The target is a GNAT family acetyltransferase from Priestia.

Target sequence: MNIQTFNAVYSIMEAAFPPSERRTREGQLKLLNHEQYSIKTKENENGDIVAFLASWQFPSFSFIEHIAVSSSCRGQGLGKLLIHDHLQSTNKPTILEVEPCCDDTTERRIRFYENLGFHKNDFPYMQPPLQKGEDFIPLDIMSTPSLLNDSEFSTIKEQLFREVYKLQ

Starting minibinder: METVRVYRVETSDGAIRLIVKRDAQGRYRTFMREVANPHGKLIEVAEPVATLAEAEEALRAFVREYFPEAAKNGDGFLIEE

Predicted complex (target, then binder):
Amino acid sequence: MNIQTFNAVYSIMEAAFPPSERRTREGQLKLLNHEQYSIKTKENENGDIVAFLASWQFPSFSFIEHIAVSSSCRGQGLGKLLIHDHLQSTNKPTILEVEPCCDDTTERRIRFYENLGFHKNDFPYMQPPLQKGEDFIPLDIMSTPSLLNDSEFSTIKEQLFREVYKLQ
Amino acid sequence: METVRVYRVETSDGAIRLIVKRDAQGRYRTFMREVANPHGKLIEVAEPVATLAEAEEALRAFVREYFPEAAKNGDGFLIEE
Repeated sequence: MNIQTFNAVYSIMEAAFPPSERRTREGQLKLLNHEQYSIKTKENENGDIVAFLASWQFPSFSFIEHIAVSSSCRGQGLGKLLIHDHLQSTNKPTILEVEPCCDDTTERRIRFYENLGFHKNDFPYMQPPLQKGEDFIPLDIMSTPSLLNDSEFSTIKEQLFREVYKLQ
Repeated sequence: METVRVYRVETSDGAIRLIVKRDAQGRYRTFMREVANPHGKLIEVAEPVATLAEAEEALRAFVREYFPEAAKNGDGFLIEE
């Protein structure tokens, strides 16, 4: 990835996620050096980057950390295309975090992932903050192609906390 | 590509390595990687340039923009390795 692509992606990320759910610009730039981390993008007709999917590839699963579409291009199915392309690129289970269902918006988001083959797990989960001083937040874990058992969930949670969130 | 120069820059959260490579067309390309991640992927930080002096200035501009604390005390932050 080059710096121009990074700037475009980070601009979309800043607009889509609160500070607790994203890294500082410096931290995000350094993360691009990590072999297990990658960002895929989609462009509009003019070649502008308007959507991205940021993911981790671990030995036993992949993790979609961030997905966002620029407000100028919503409603065109770019989020679905990014996820579909990601799922086609790996034979491993895929994991993502989602806000718990509490209103129409969160319900539609969960249904969106369900229509793509994700299943909402019932395990209690608190997302650690990506920036110092921010709070843990309650989220639900969704997985494809199936629900997780207790052992799988425990292993995935441990690896996310260690590698993605840098907890001891 | 041939590595022509390697620099170290101390940042608030660890050191980065900045690398100048020369391609088959004789252009200079500039990259960044964390020192702590020696096998990590390279990030290209500017467009290719015609001279080593231009490549060095591109690295300085990159550090000033993305790691301003490292550059706050002037231009002495590029340490050739």

Each change in binding is a structure prediction model's estimate; structures and outcomes alike were computed, not measured.

## Variant 1: N37S, E47R

Predicted affinity fell with the loop substitutions N37S and E47R. Binder Asn37 had hydrogen-bonded to the backbone of target Asn33, which the shorter serine only grazed, and Arg47 found no lasting partner. Binder Lys41 also lost its hydrogen bond to target His34, and binder Glu65 its salt bridge to target Arg25.

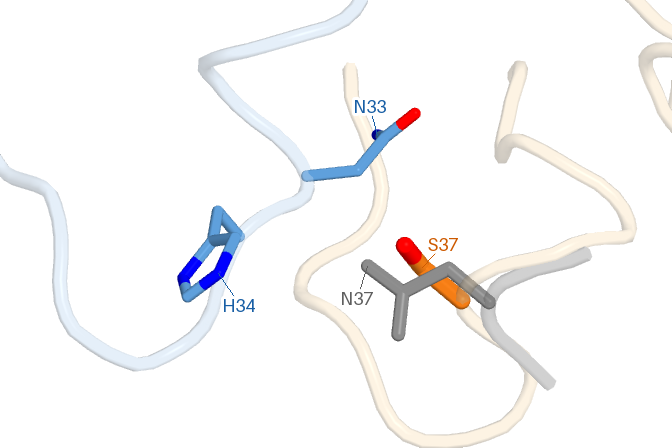
N37S near target Asn33 and His34, with the old side chain gray, the new one orange and target residues blue. Only one of the repeated predictions is pictured each time, with dashes for its possible hydrogen bonds; the text follows the consensus of the predictions, so the two can differ.

## Variant 2: N37D, E47Y

N37D with E47Y was predicted to be damaging. Tyr47 gained packing against target Gln4, but Asp37 lost the hydrogen bond to target Asn33. Aspartate lacks asparagine's donor group and lay near the target's acidic Glu35, which may have outweighed the gain.

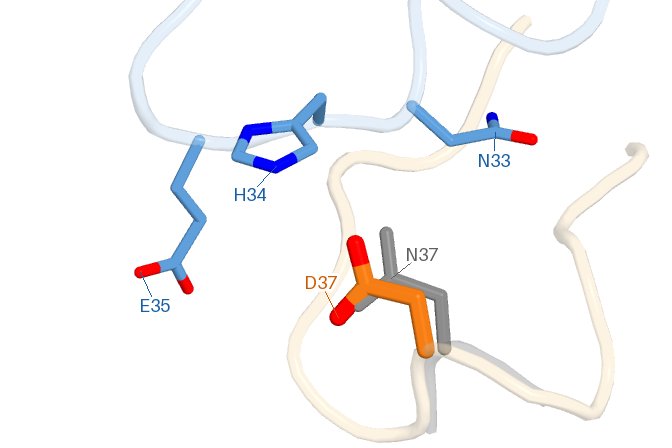
N37D with target Asn33, His34 and Glu35.

## Variant 3: N37H, I43V

N37H and I43V together raised predicted affinity and became the template. His37 traded the hydrogen bond for packing against target His34. The smaller Val43, also in a loop, kept contact with target Leu32 but released Leu29. Its neighbor Glu44 gained a backbone hydrogen bond to target Met1 and packing on Asn2, while binder Tyr66 lost a hydrogen bond to target Arg25. The loop may have settled better, though neither substitution was tested alone.

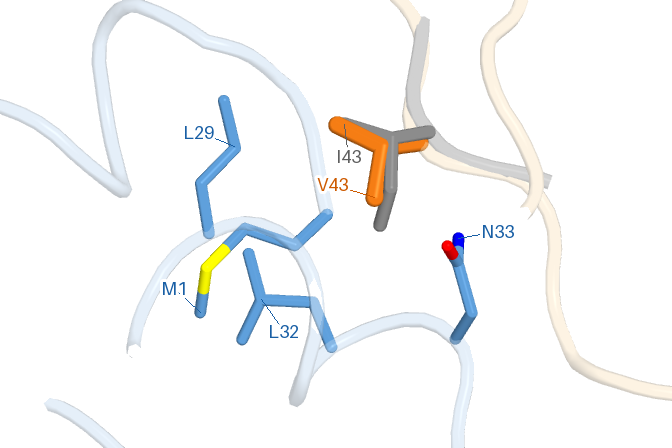
I43V with target Met1, Leu29, Leu32 and Asn33.

## Variant 4: M32F, E34L

Predicted affinity fell sharply with M32F and E34L, both in the binder's third strand. The new residues kept the old packing around target Leu29, Lys30 and Asn33, and their backbone hydrogen bonds to Asn33. Target Lys30 exchanged a hydrogen bond with binder Thr11 for a salt bridge with binder Asp13. These contacts did not explain so large a loss.

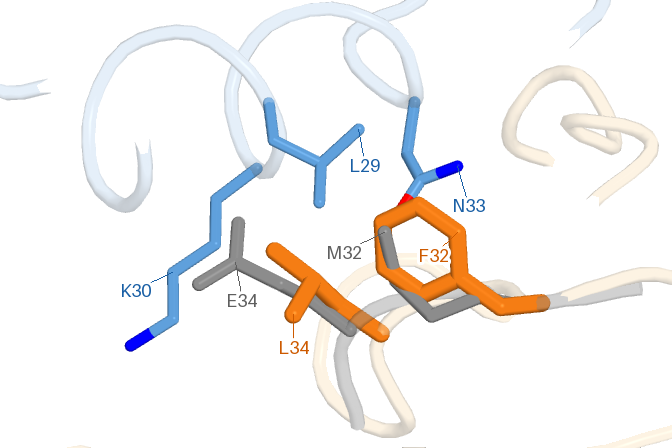
M32F and E34L with target Leu29, Lys30 and Asn33.

## Variant 5: E44D, E65G

E44D with E65G was predicted to be very damaging. Asp44 kept the backbone hydrogen bond to target Ile3 but lost the one to Met1. Gly65 gave up the salt bridge to target Arg25, and glycine could also have loosened the binder's first helix. Either substitution might have been responsible.

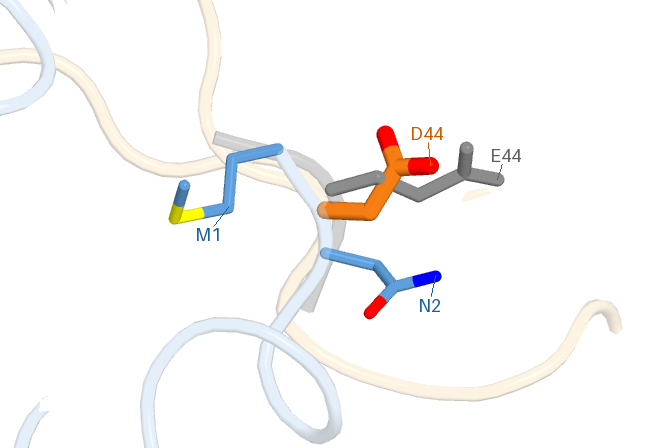
E44D with target Met1 and Asn2.

## Variant 6: R33M

R33M alone lowered predicted affinity. The binder's third-strand Arg33 had packed against target Asn33, whereas methionine made only glancing contact. Binder Tyr66 regained its hydrogen bond to target Arg25 without making up the loss. A long side chain with a polar tip appeared better suited to this polar neighbor.

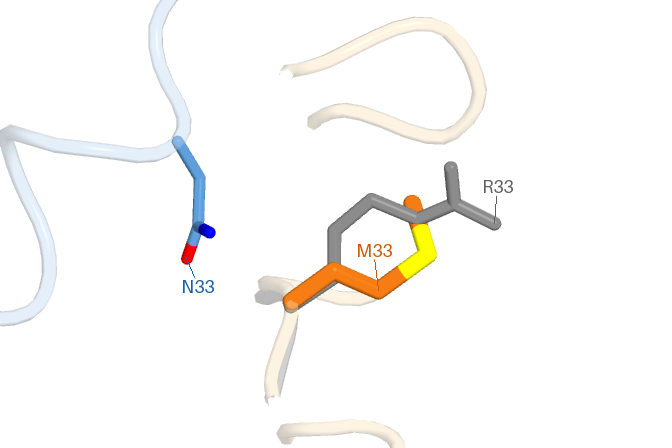
R33M beside target Asn33.

## Variant 7: T11I

T11I was predicted to be advantageous and was carried forward. In this binder loop, threonine had hydrogen-bonded to target Lys30, and isoleucine packed against it instead. Lysine has a long hydrocarbon stem, and covering it may have been worth more than an exposed hydrogen bond competing with water.

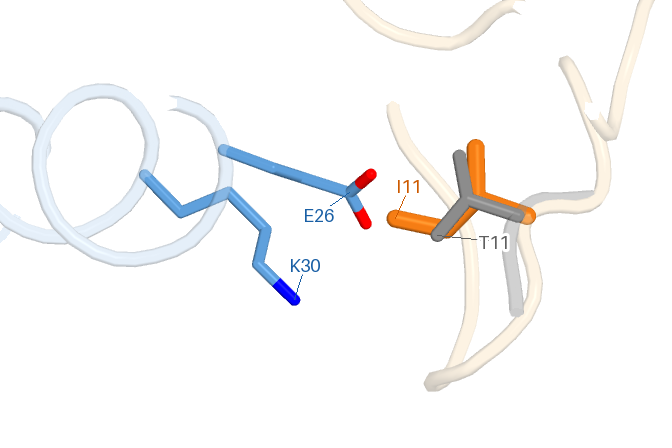
T11I with target Glu26 and Lys30.

## Variant 8: E44R, A46L

With E44R and A46L, predicted affinity dropped steeply. The model could not place the binder reliably, so the new contacts were unknown. In the template, Glu44 had paired its backbone with target Met1 and Ile3, and Ala46 had only brushed Ile3. Reversed charge or added bulk may have disturbed this loop.

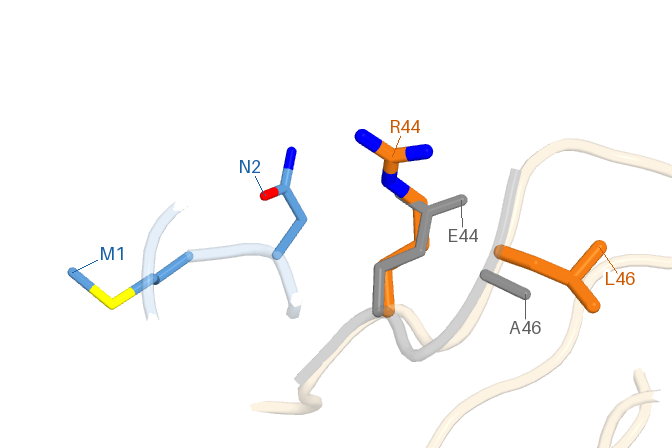
E44R and A46L with target Met1 and Asn2.

## Variant 9: H39D, K41P

The loop pair H39D and K41P was predicted to be severely damaging, and no trustworthy binding arrangement emerged. Binder Lys41 had hydrogen-bonded to target Asn33 and Tyr37, and proline lacks both its side-chain amine and its backbone NH. Asp39 put a negative charge where histidine had grazed target Glu35. Either change was a plausible cause.

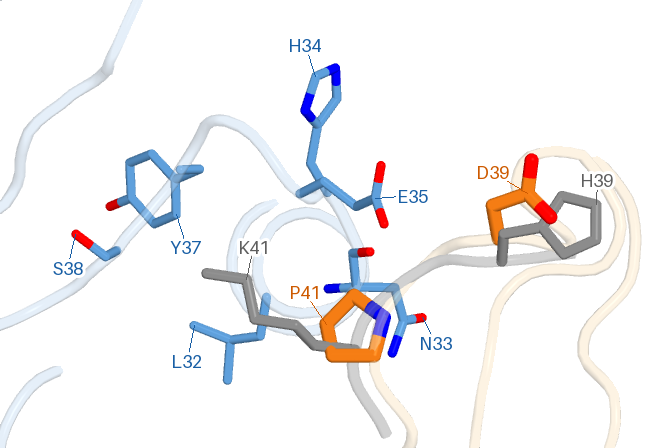
K41P and H39D laid onto the template's pose, with target Asn33, Glu35 and Tyr37 among the residues drawn.

## Variant 10: E34L, H39N

Combining E34L with H39N reduced predicted affinity. Leu34 kept glutamate's packing on target Lys30 and its backbone hydrogen bond to target Asn33, while Asn39 stayed as marginal as histidine. The visible loss was binder Ile11's packing on target Lys30, a possible but unproven cause.

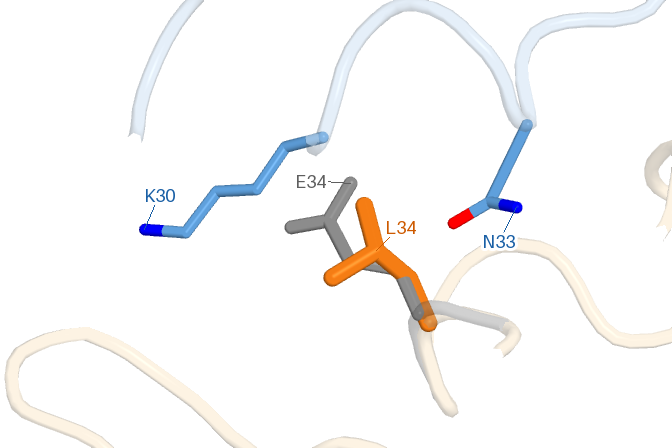
E34L with target Lys30 and Asn33.

## Variant 11: M32Y, E34Y

Predicted affinity fell heavily with M32Y and E34Y, leaving the binder's placement uncertain. The original residues had lain against target Leu29 and Lys30 while their backbones bonded to target Asn33. The rings may have crowded this close approach. As in variant 4, an aromatic at binder position 32 accompanied a large loss, though never in isolation.

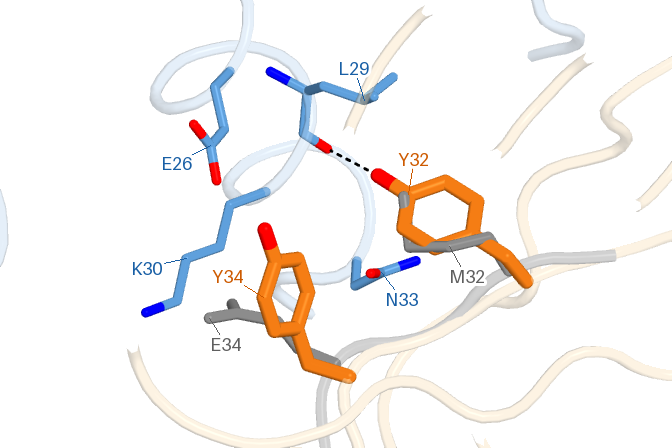
M32Y and E34Y with target Glu26, Leu29, Lys30 and Asn33.

## Variant 12: E34L, K41P

E34L paired with K41P raised predicted affinity, giving a new template. Leu34 now packed on target Asn33 as well as Lys30. Pro41 gave up lysine's hydrogen bonds to the backbones of target Asn33 and Tyr37, but packed on Asn33 and still bonded to it through its own backbone. Binder Ile11 again lost its packing on target Lys30.

Both substitutions had appeared in losing variants, so their effects seemed to depend on their partners. Together they may have enclosed target Asn33 more snugly. Proline's success here also shifted suspicion in variant 9 toward Asp39.

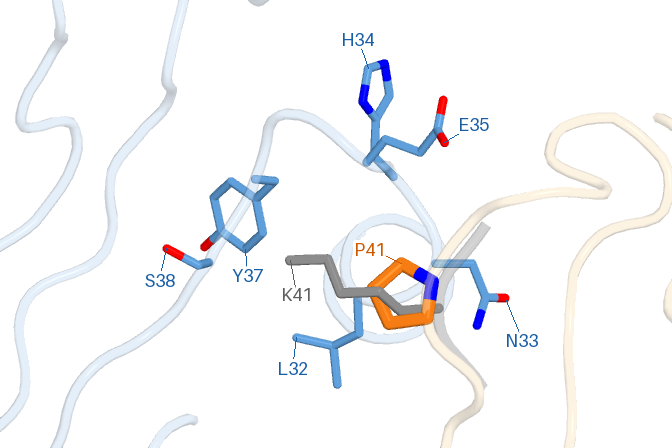
K41P with target Leu32, Asn33, His34, Glu35, Tyr37 and Ser38.

## Variant 13: F62Y, Y66R

F62Y and Y66R, in the binder's first helix, were predicted to be highly damaging, with no dependable model of the complex. Both original rings had covered target Ile3 and Leu29, and Tyr66 had also packed on target Arg25 and hydrogen-bonded to Asn7. A hydroxyl in that nonpolar patch, or a positive charge beside Arg25, could have been costly.

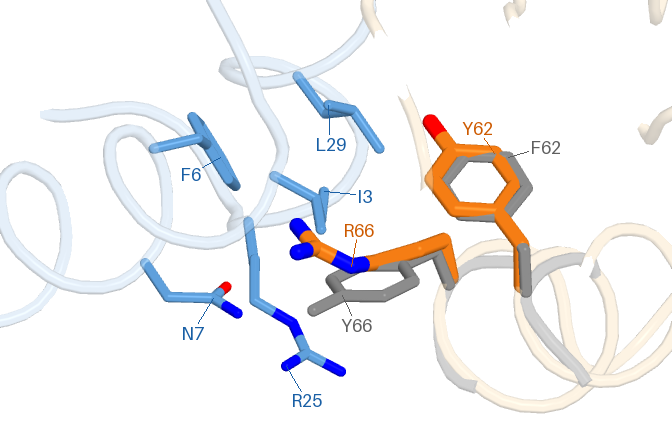
Y66R and F62Y laid onto the template's pose, with target Ile3, Phe6, Asn7, Arg25 and Leu29.

## Variant 14: S12E, H39N

S12E and H39N were predicted to be tolerated, and the template was retained. Glu12 brought a like charge near target Glu26, which serine had scarcely reached, and Asn39 only skimmed target Glu35, as histidine had. Both loop positions seemed peripheral enough to accept these changes.

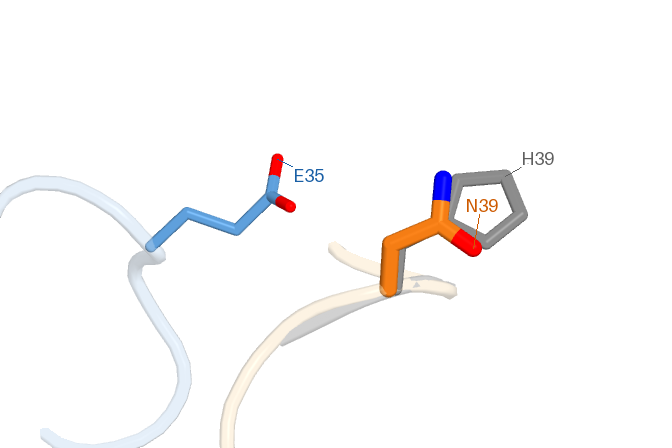
H39N beside target Glu35.

## Variant 15: R33F, L42V

R33F with L42V caused a large fall in predicted affinity. Phe33 largely lost arginine's packing on target Asn33, while Val42, like leucine, hardly met the target. Binder Val43 gained contact with target Leu29, to no net benefit. The echo of R33M made the missing arginine the likelier cause.

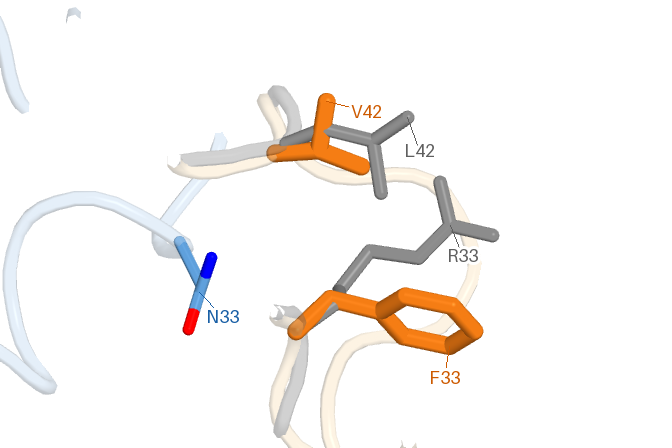
L42V and R33F with target Asn33.

## Variant 16: E65Q

E65Q left predicted affinity essentially unchanged and was not kept. Gln65 lost both the salt bridge and the backbone hydrogen bond to target Arg25, so these seemed dispensable. The loss in variant 5 therefore more likely came from Asp44 or from glycine's effect on the helix.

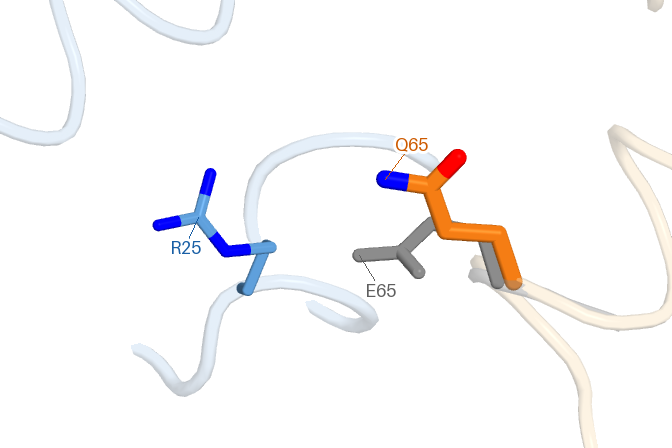
E65Q beside target Arg25.

## The resulting design

Variant 12 was the best overall, carrying T11I, E34L, N37H, K41P and I43V. Its predicted affinity was far above the starting design's, and its interface was modelled with confidence.

Final sequence: METVRVYRVEISDGAIRLIVKRDAQGRYRTFMRLVAHPHGPLVEVAEPVATLAEAEEALRAFVREYFPEAAKNGDGFLIEE

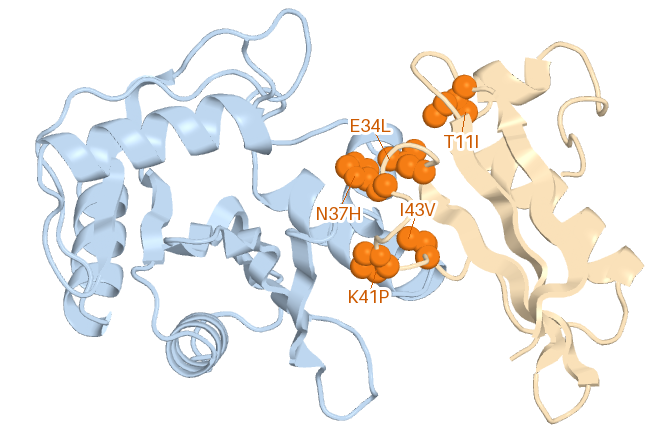
The final complex, with the target pale blue, the binder pale orange and side chains that differ from the start as orange spheres.

## What the predictions favored

The predictions favored surrounding target Asn33 with backbone hydrogen bonds from binder positions 32, 34 and 41, and with packing from Arg33, Leu34, His37 and Pro41. Leu34 and Pro41 helped as a pair, as did His37 and Val43, the latter resting on target Leu32. Isoleucine was preferred to threonine at binder position 11, although its contact with target Lys30 did not persist.

The best design also kept aromatic cover over target Ile3 and Leu29, supplied by binder Phe62 and Tyr66, with Phe67 adding to Leu29. Binder Glu44 paired its backbone with the start of the target chain. The charge at binder position 65 appeared optional.

The clearest substitution to avoid was a nonpolar replacement for binder Arg33. Evidence from paired changes also argued against aromatics at binder position 32, aspartate at 37 or 39 near target Glu35, replacing Glu44, glycine at 65, and more polar residues at 62 and 66.